# Tuning a nanobody against a SigE family sigma factor

The target is a SigE family RNA polymerase sigma factor from Acidimicrobiia, possibly just one domain of it. Sigma factors guide bacterial RNA polymerase to promoters. The site is a mostly helical surface in the C-terminal half of the chain, mixing hydrophobic and charged side chains.

Target sequence: MTIPCEDPRSAAEDGHAREPSSFDRFFRDQYPTTVRLAHLLTGSNAIAEELAQDAFAQIYRRFDTIREPRPYLRATTVNVCRNWHRRRTREVDRFRRHGATTTDASDPVDELIDIIADLSYRQRAVVVMRYWLDLSEADIAQALECRPGTVKSLHSRALAAIRKELP

Starting binder, a 114-residue nanobody: QVQLVESGGGLVQAGGSLRLSCAASGSDLLLLRSGWYRQAPGKQRELVAAIRIRGITNYADSVKGRFTLSRDNAKNTVYLQMNSLKPEDTAVYYCNVRGGGEYWGQGTQVTVSS

The predicted pose of the binder on its target:
């Protein structure tokens, strides 16, 4: 979903430049972070934009009724990516292991994706939300729809697995 | 949240060495980029050394070959070994950690006398 820029010739019938709607501001503010979250969760930049747009479309329908749109968007994004991951898990994992070239990427996002590539989805989600979004255990539990104790366990197992892959 | 505590600064004569430590709590440096900046009086804060998650390091030209950045993931600590110190290395040294956000320590003073 693309939010158009103001067009003075086409938008100025009442004599004032139009201000972005509250959803338009929310979209603009949150889109880069949401795409980055989806990219980290799926490992694919191309799919990440599609899934982020799907998450925003779901929120758009209900935006005016959502008390806390940022946490809601986060949970929606995690769920959309989880559903995509479930449908494609074996093929995506095989493609990444077979065709992906791991380099010392200059982009921090690409570096993190490579390091978390072999984690389960929920382990990956915990690491991304903890270290990239700096979310509390409680916020992560809310986003994953699980108990905080489950987040602790996923986090510990994720770190153990990552330590085996790093020098 | 993430807290960074620097230590190891002090007064040292030119040609000497110091080792700065930055201990992190509230997060795990394993999955974060980290490094050191410095700020001399009246000057802007400048990068000294940085380390990526996979351990690739980069250094400011002025310290290359004299300073070594390392990370001990087991101790959740990043180090800056400073050798062949010069008076122009005198500054407050700040630990910096990056993920989705950016975090700074309070700084540790390094003074190099001639």
């Amino acid at each position: 979903m693309t939010i158009p820029c103001e067009d003075p010739r086409s938008a100025a019938e009442d004599g004032h430049a139009r201000e972005p709607s509250s959803f338009d501001r929310f979209f603009r503010d949150q889109y880069p972070t949401t795409v980055r979250l989806a990219h980290l969760l799926t490992g694919s930049n191309a799919i990440a934009e599609e899934l982020a747009q799907d998450a925003f479309a779901q929120i758009y329908r209900r935006f005016d009724t959502i008390r806390e749109p940022r946490p809601y968007l986060r949970a929606t994004t995690v769920n959309v990516c989880r559903n995509w991951h479930r449908r494609r898990t074996r093929e995506v994992d095989r493609f990444r292991r077979h065709g992906a070239t791991t380099t010392d990427a200059s982009d921090p996002v690409d570096e993190l994706i490579d390091i978390i590539a072999d984690l389960s989805y929920r382990q990956r989600a915990v690491v991304v939300m903890r270290y990239w979004l700096d979310l509390s255990e409680a916020d992560i539990a809310q986003a994953l729809e699980c108990r905080p104790g489950t987040v602790k366990s996923l986090h510990s197992r994720a770190l153990a697995a990552i330590r085996k892959e790093l020098p | 949240q993430v807290q960074l505590v620097e230590s190891g600064g002090g007064l040292v004569q030119a040609g000497g060495s110091l080792r700065l430590s930055c201990a992190a709590s509230g997060s795990d440096l394993l999955l974060l980029r980290s490094g050191w900046y410095r700020q001399a009086p009246g000057k802007q804060r400048e990068l000294v050394a940085a380390i990526r998650i996979r351990g690739i390091t980069n250094y400011a030209d002025s310290v290359k070959g004299r300073f070594t950045l390392s990370r001990d993931n087991a101790k959740n600590t990043v180090y800056l070994q400073m050798n062949s110190l010069k008076p122009e290395d005198t500054a407050v040294y700040y630990c910096n950690v990056r993920g989705g956000g950016e975090y700074w320590g309070q700084g540790t003073q390094v003074t190099v006398s001639s």

All structures and binding effects here are model predictions, not experimental findings. Numbering runs sequentially along each chain and follows no antibody scheme.

In the starting model, the binder's CDR1 rests L30 and L31 on a patch that includes the target's Y131 and I162, while D28 pairs with the target's R163. CDR2 places I53 and R54 against the target's E111, D114 and I115. In CDR3, Y103 hydrogen-bonds to the target's D134.

Every swap is made in the binder. Each candidate is built on and compared with the parent, the best design so far.

## 1. Phenylalanines in CDR1 and CDR2

The predicted binding outlook for L30->F/I53->F is negative. In the parent, L30 lies against the target's I162, R163 and L166. I53 sits on the target's E111 and I115, with a backbone hydrogen bond to E111.

The candidate cannot be placed reliably, so its contacts are unknown. Phenylalanine keeps the hydrophobic character, but a rigid ring may fit poorly at either spot. The parent stays.

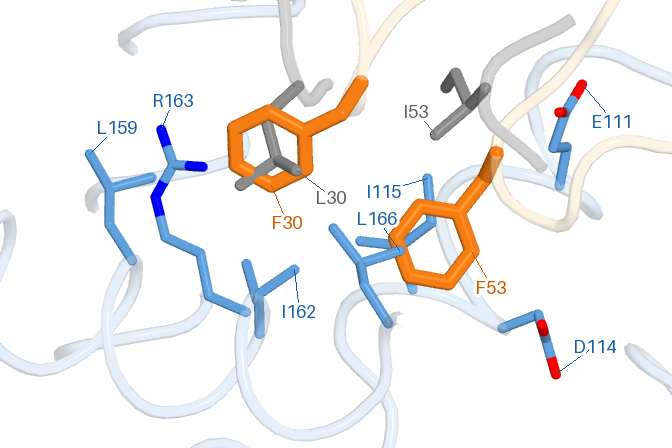
L30->F/I53->F near the target's E111, I115, I162 and L166, with old side chains gray, new ones orange and target residues blue. Only one of the repeated predictions is pictured each time, with dashes for its possible hydrogen bonds; the description keeps to bonds found in a majority of the models.

## 2. Two charged positions

The D28->N/R54->F variant is predicted to engage the target far less strongly than the parent does. The parent's D28 forms a salt bridge with the target's R163, and its R54 forms another with the target's D114.

Neutral replacements can make neither, a plausible cause, though there is no trustworthy pose to check. Both swaps are dropped.

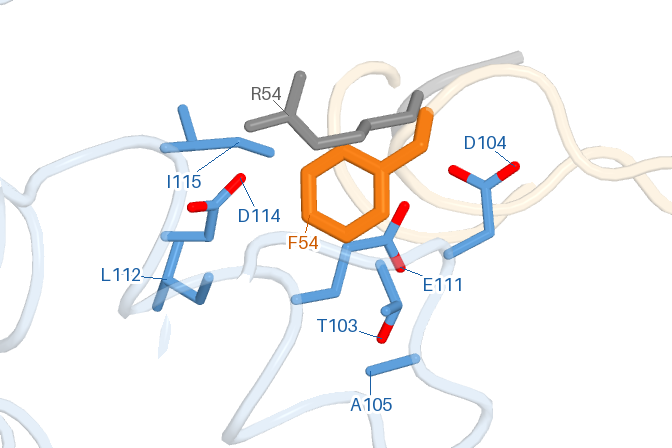
R54->F laid onto the parent's pose, near the target's E111, D114 and I115.

## 3. Neighbours in CDR2

With I56->T/T57->I present, the binder's modelled grip stays about the same. Neither position touches the target consistently before or after, which probably explains the tolerance. Elsewhere, the binder's L31 loses contact with the target's V127. The parent is kept.

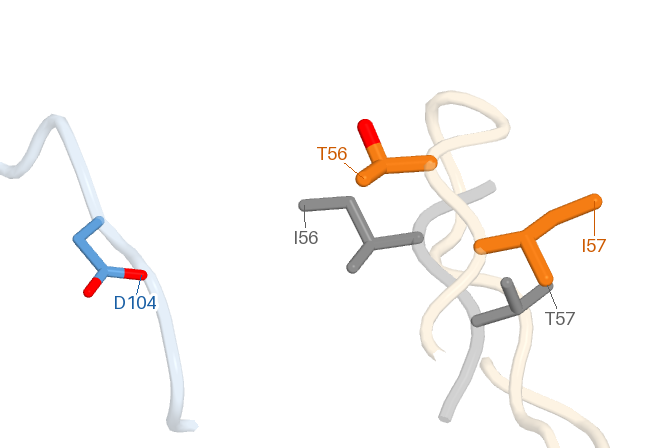
I56->T/T57->I, shown with the target's D104.

## 4. Two lysines and a leucine

For I53->K/G100->L/Y103->K, the predicted outlook is strongly negative. No dependable pose emerges.

Lysine puts a charge where I53 meets the target's hydrophobic I115. Leucine adds bulk where G100 only grazes the target's Y131 and W132, and the other lysine replaces the tyrosine bonded to the target's D134. Any of these could be responsible, and none is retained.

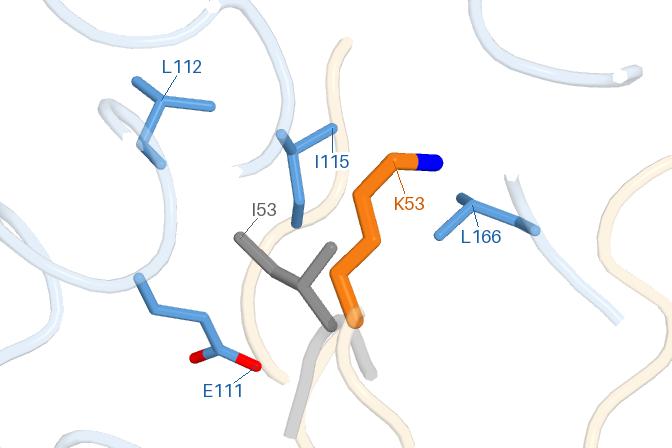
I53->K laid onto the parent's pose, beside the target's E111, L112, I115 and L166.

## 5. Asparagines in CDR3

The G99->N/G100->N variant is computed to bind about as strongly as the parent. The original glycines only brush the target. Both asparagines now lean on the target's W132, with N99 hydrogen-bonding to the backbone of its Y131 and N100 to its R36. The binder's L31 again leaves V127.

New hydrogen bonds need not pay off, since polar groups must give up water to form them, and that may be the case here. The parent is unchanged.

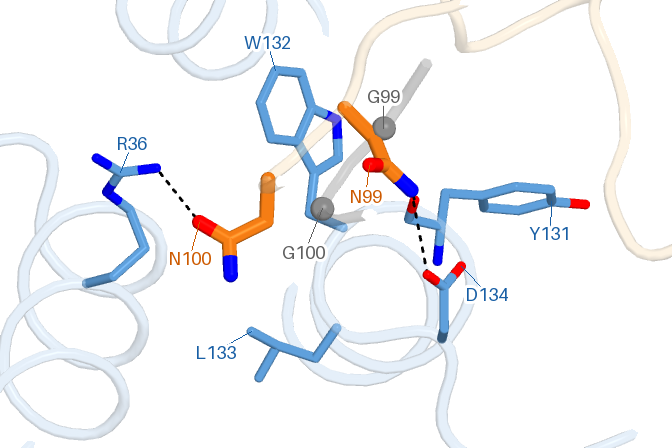
G99->N/G100->N, with the target's R36, Y131 and W132.

## 6. A serine and a leucine

Provided I56->S/G99->L is present, the binder's hold is predicted to tighten. Position 56 still makes no lasting contact. At 99, a glycine that skimmed the target's W132 becomes a leucine nestled against its L112, Y131 and W132. The binder's L31 lets go of V127 here too.

Covering that hydrophobic patch is the likeliest source of the gain, although leucine is not tested alone. This candidate becomes the parent.

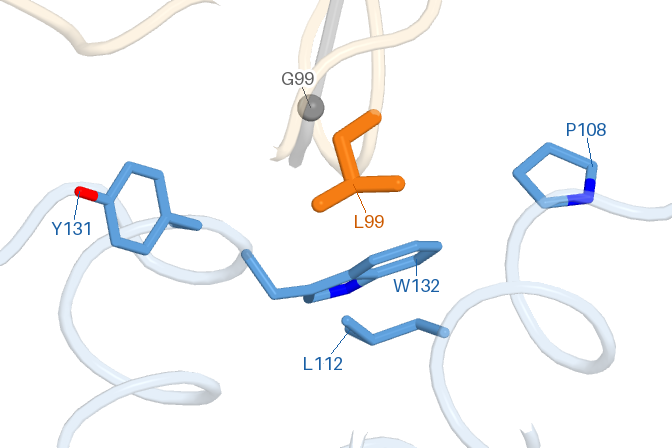
G99->L among the target's P108, L112, Y131 and W132.

## 7. A histidine and a phenylalanine

The modelled outlook for D28->H/Y103->F is strongly negative. In this parent, D28 rests on the target's Y131, and Y103 hydrogen-bonds to the target's D134.

Histidine replaces a small acid with a larger, mostly neutral ring, and phenylalanine lacks tyrosine's hydroxyl. With no credible pose, their effects cannot be separated. Both are discarded.

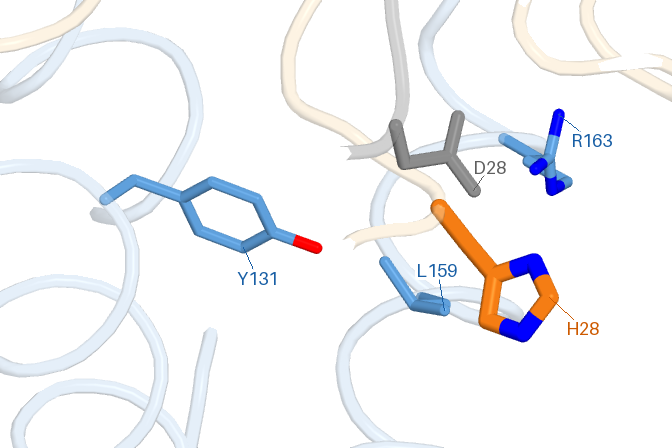
D28->H near the target's Y131, L159 and R163.

## 8. A charge reversal and an isomer

The R54->E/L99->I variant is expected to bind far more weakly than the parent. The parent's R54 pairs with the target's D114, hydrogen-bonds to E111 and the backbone of E165, and lies along I115 and L166. Glutamate would probably be repelled by such acidic surroundings.

Isoleucine branches closer to the backbone than leucine and may fit the target's L112, Y131 and W132 differently. The pose is too uncertain to confirm either idea, and the parent stands.

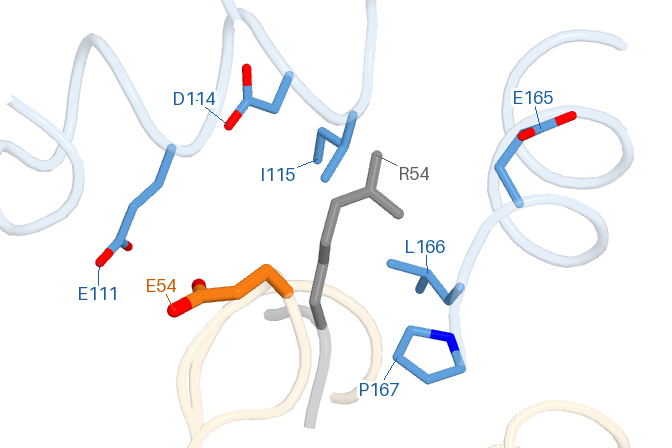
R54->E near the target's E111, D114, I115 and E165.

## 9. A leucine and a tyrosine

With I53->L/G100->Y in place, the predicted hold loosens sharply. The parent's I53 fits against the target's E111, I115 and L166, while G100 hardly meets Y131 and W132.

Leucine reshapes an existing contact, and tyrosine demands much more room than glycine. The model settles on no reliable arrangement, so the cause remains open. Neither swap is kept.

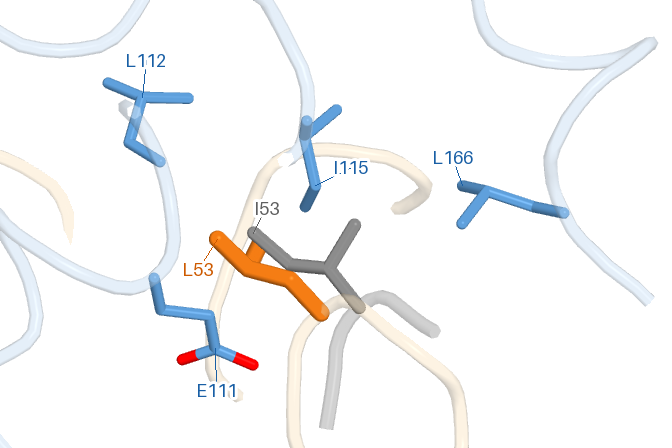
I53->L beside the target's E111, L112, I115 and L166.

## 10. New charges in CDR1 and CDR3

The predicted outlook for S27->D/G101->R is positive. S27 only grazes the target's Y131, whereas D27 touches its L159 and forms a salt bridge with its R163. G101 has no regular partner, whereas R101 pairs with the target's D134.

The pose shifts as well. The binder's D28 and L29 gain backbone hydrogen bonds to R163 and Y131 respectively, while L30 leaves R163 and L166, and L31 leaves Y131. Complementary charges plausibly drive the gain, but neither swap can take sole credit. This is the new parent.

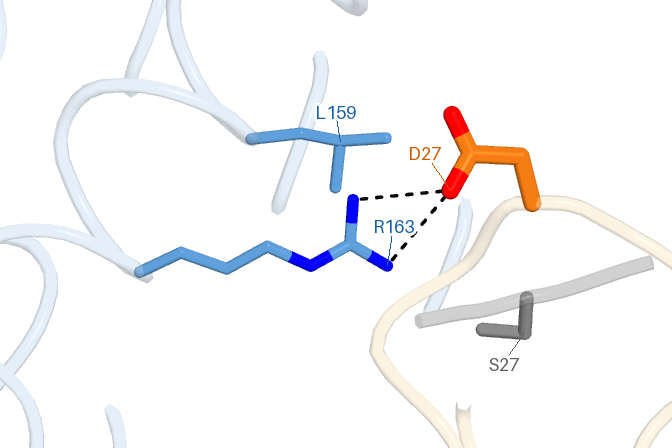
S27->D with the target's L159 and R163, the old binder laid onto the new pose.

## 11. An arginine and a tryptophan

The D28->R/R54->W variant is predicted to engage the target far less strongly than the parent. D28 lies on the target's Y131 and bonds through its backbone to R163, but R28 scarcely reaches Y131. W54 touches the target's L166, giving up R54's salt bridge to D114 and hydrogen bond to E165.

The pose moves, breaking the pair between the binder's D27 and R163 and pulling L29 off Y131. A positive charge near R163 and the loss of one near D114 both look unfavorable. The parent stays.

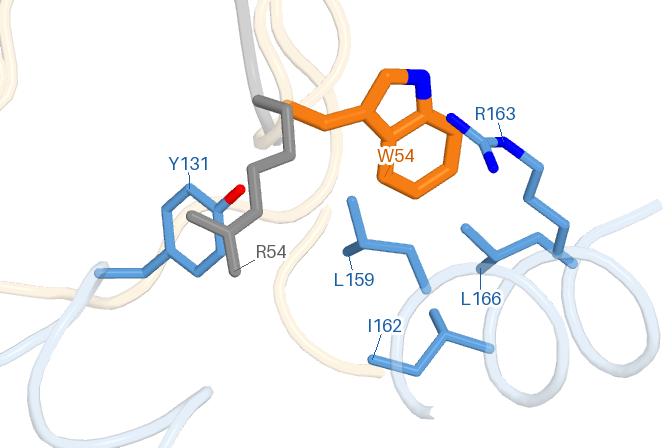
R54->W with the target's I162, R163 and L166, the old binder laid onto the new pose.

## 12. A swap in each CDR

Given D27->N/S56->P/G100->F, the binder's hold is expected to loosen greatly. N27 trades the salt bridge with the target's R163 for contact with Y131, and position 56 remains off the interface. F100 spreads across the target's L40, L112, V127, V128, Y131 and W132, far beyond glycine's reach.

Meanwhile, the binder's D28 and L29 lose their backbone hydrogen bonds, and R52 leaves the target's E111. The ring may unsettle the other loops, or proline may distort CDR2. Extra hydrophobic contact does not guarantee a better design, and all three swaps are dropped.

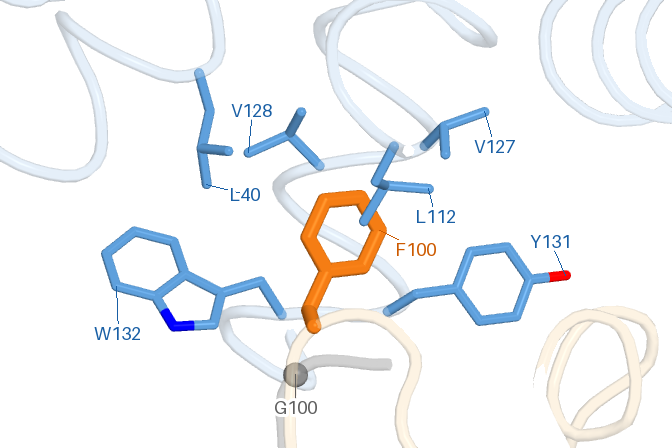
G100->F among the target's L40, L112, V127, V128, Y131 and W132.

## 13. Conservative swaps in CDR2

For I53->L/N58->T, the computed outlook is negative. L53 keeps isoleucine's contacts with the target's E111 and I115, adding L112 and a backbone hydrogen bond to E111. Position 58 has no stable contact either way.

The binder's R52 gains a hydrogen bond to the backbone of the target's A105, while D28 slips off Y131. These contacts do not readily explain the decline, though both candidates carrying L53 fall short. The parent is retained.

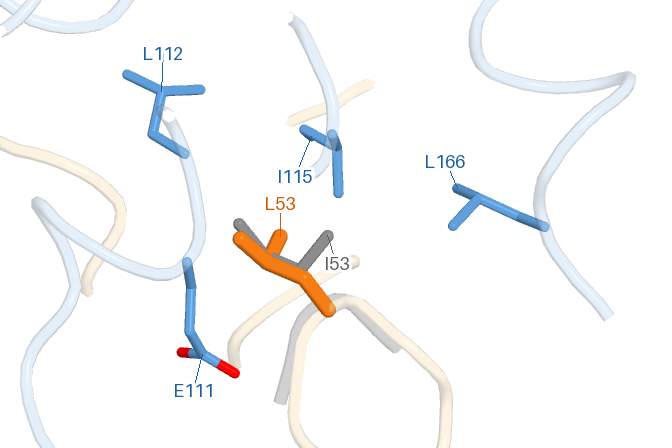
I53->L with the target's E111, L112, I115 and L166.

## 14. An amide and two rings

The D27->N/L32->F/Y103->F variant is predicted to bind more strongly than the parent. N27 leaves the target's L159 and R163 to hydrogen-bond with R130 and rest on Y131. Position 32 moves from the target's L166 to Y131, a natural partner for an aromatic ring. F103 loses tyrosine's hydrogen bond and only skims the target's D134.

In the shifted pose, the binder's D28 takes over the salt bridge to R163, Q1 bonds through its backbone to D134, and L30 returns to L166. D28 and L29 lose their backbone hydrogen bonds, and L29 leaves Y131.

N27 and F103 each appear in an earlier, much poorer candidate, so their companions evidently matter. F32 may be the difference, but it is not isolated. All three swaps pass into the new parent.

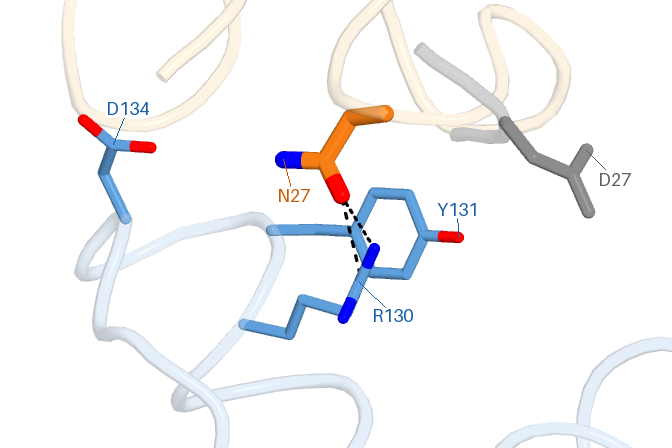
D27->N with the target's R130, Y131 and D134, the old binder laid onto the new pose.

## 15. Larger side chains at 26 and 99

With G26->L/L99->Y, the modelled hold loosens sharply. Like the glycine, L26 makes only glancing contact near the target's R130. L99 spans the target's P108, V109, L112, Y131 and W132, but Y99 keeps only the aromatic pair, adding a hydrogen bond to Y131's backbone.

The binder's N27 also loses its bond to R130 and its contact with Y131, and Q1 releases D134. Tyrosine seems to fit the patch less well, and L26 may disturb its neighbour. The parent stands.

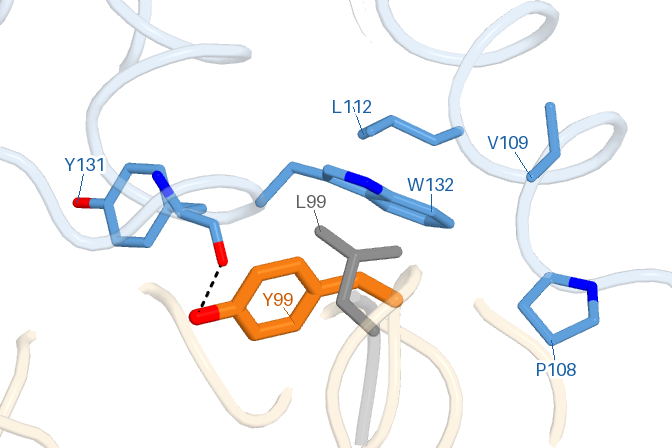
L99->Y with the target's P108, V109, L112, Y131 and W132.

## 16. Adjacent swaps in CDR3

The predicted outlook for R98->K/L99->F is strongly negative. R98 leans on the target's P108, while K98 keeps the charge but finds no consistent partner. F99 retains the target's L112, Y131 and W132 but misses P108 and V109. The binder's Q1 again loses its bond to D134.

Both swaps give up contact with P108, suggesting that shape matters here as well as chemical class. Neither is kept.

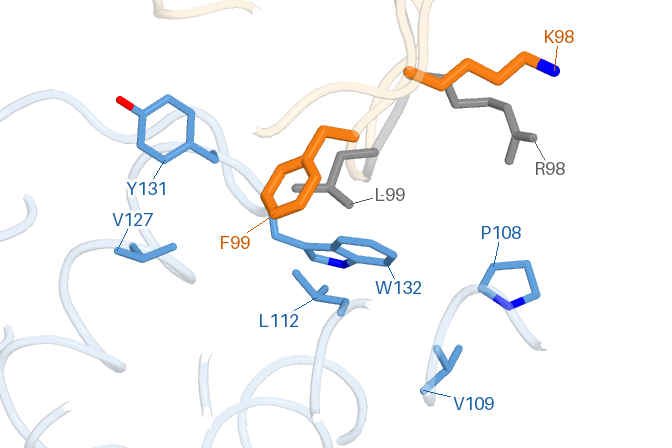
R98->K/L99->F with the target's P108, V109, L112, Y131 and W132.

## What this target wants

The best design is candidate 14, which differs from the start by S27->N/L32->F/I56->S/G99->L/G101->R/Y103->F. Its predicted binding is far better than the starting design's, and its interface is modelled with confidence.

Final sequence: QVQLVESGGGLVQAGGSLRLSCAASGNDLLLFRSGWYRQAPGKQRELVAAIRIRGSTNYADSVKGRFTLSRDNAKNTVYLQMNSLKPEDTAVYYCNVRLGREFWGQGTQVTVSS

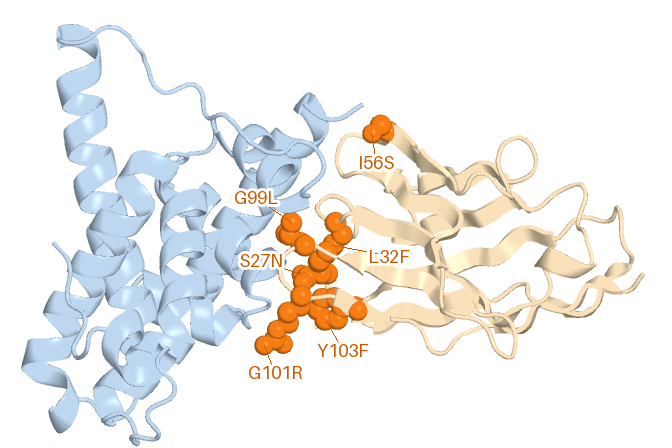
The whole final complex, with the target pale blue, the binder pale orange and side chains that differ from the start as orange spheres.

Every candidate combines swaps, so preferences at single positions are inferences. The predictions favor hydrophobic coverage around the target's Y131, with leucine at binder position 99 reaching across to P108, V109, L112 and W132. In CDR1, L31 and F32 also meet Y131, and L30 covers the target's L166. In CDR2, they favor isoleucine at 53 against the target's E111 and I115.

Around this core, they favor an acid facing the target's R163, supplied by the binder's D28, and an arginine at 101 facing the target's D134. Position 27 suits a small polar residue, either aspartate toward R163 or, alongside F32 and F103, asparagine toward R130. The binder's R54 and R98 are worth keeping, although R54's salt bridge is absent from the final model.

The predictions discourage replacing the binder's D28, I53 or R54, exchanging L99 for isoleucine or an aromatic, and putting a large hydrophobic residue at 100. Glycine or asparagine is tolerated there, even though phenylalanine touches much more of the target.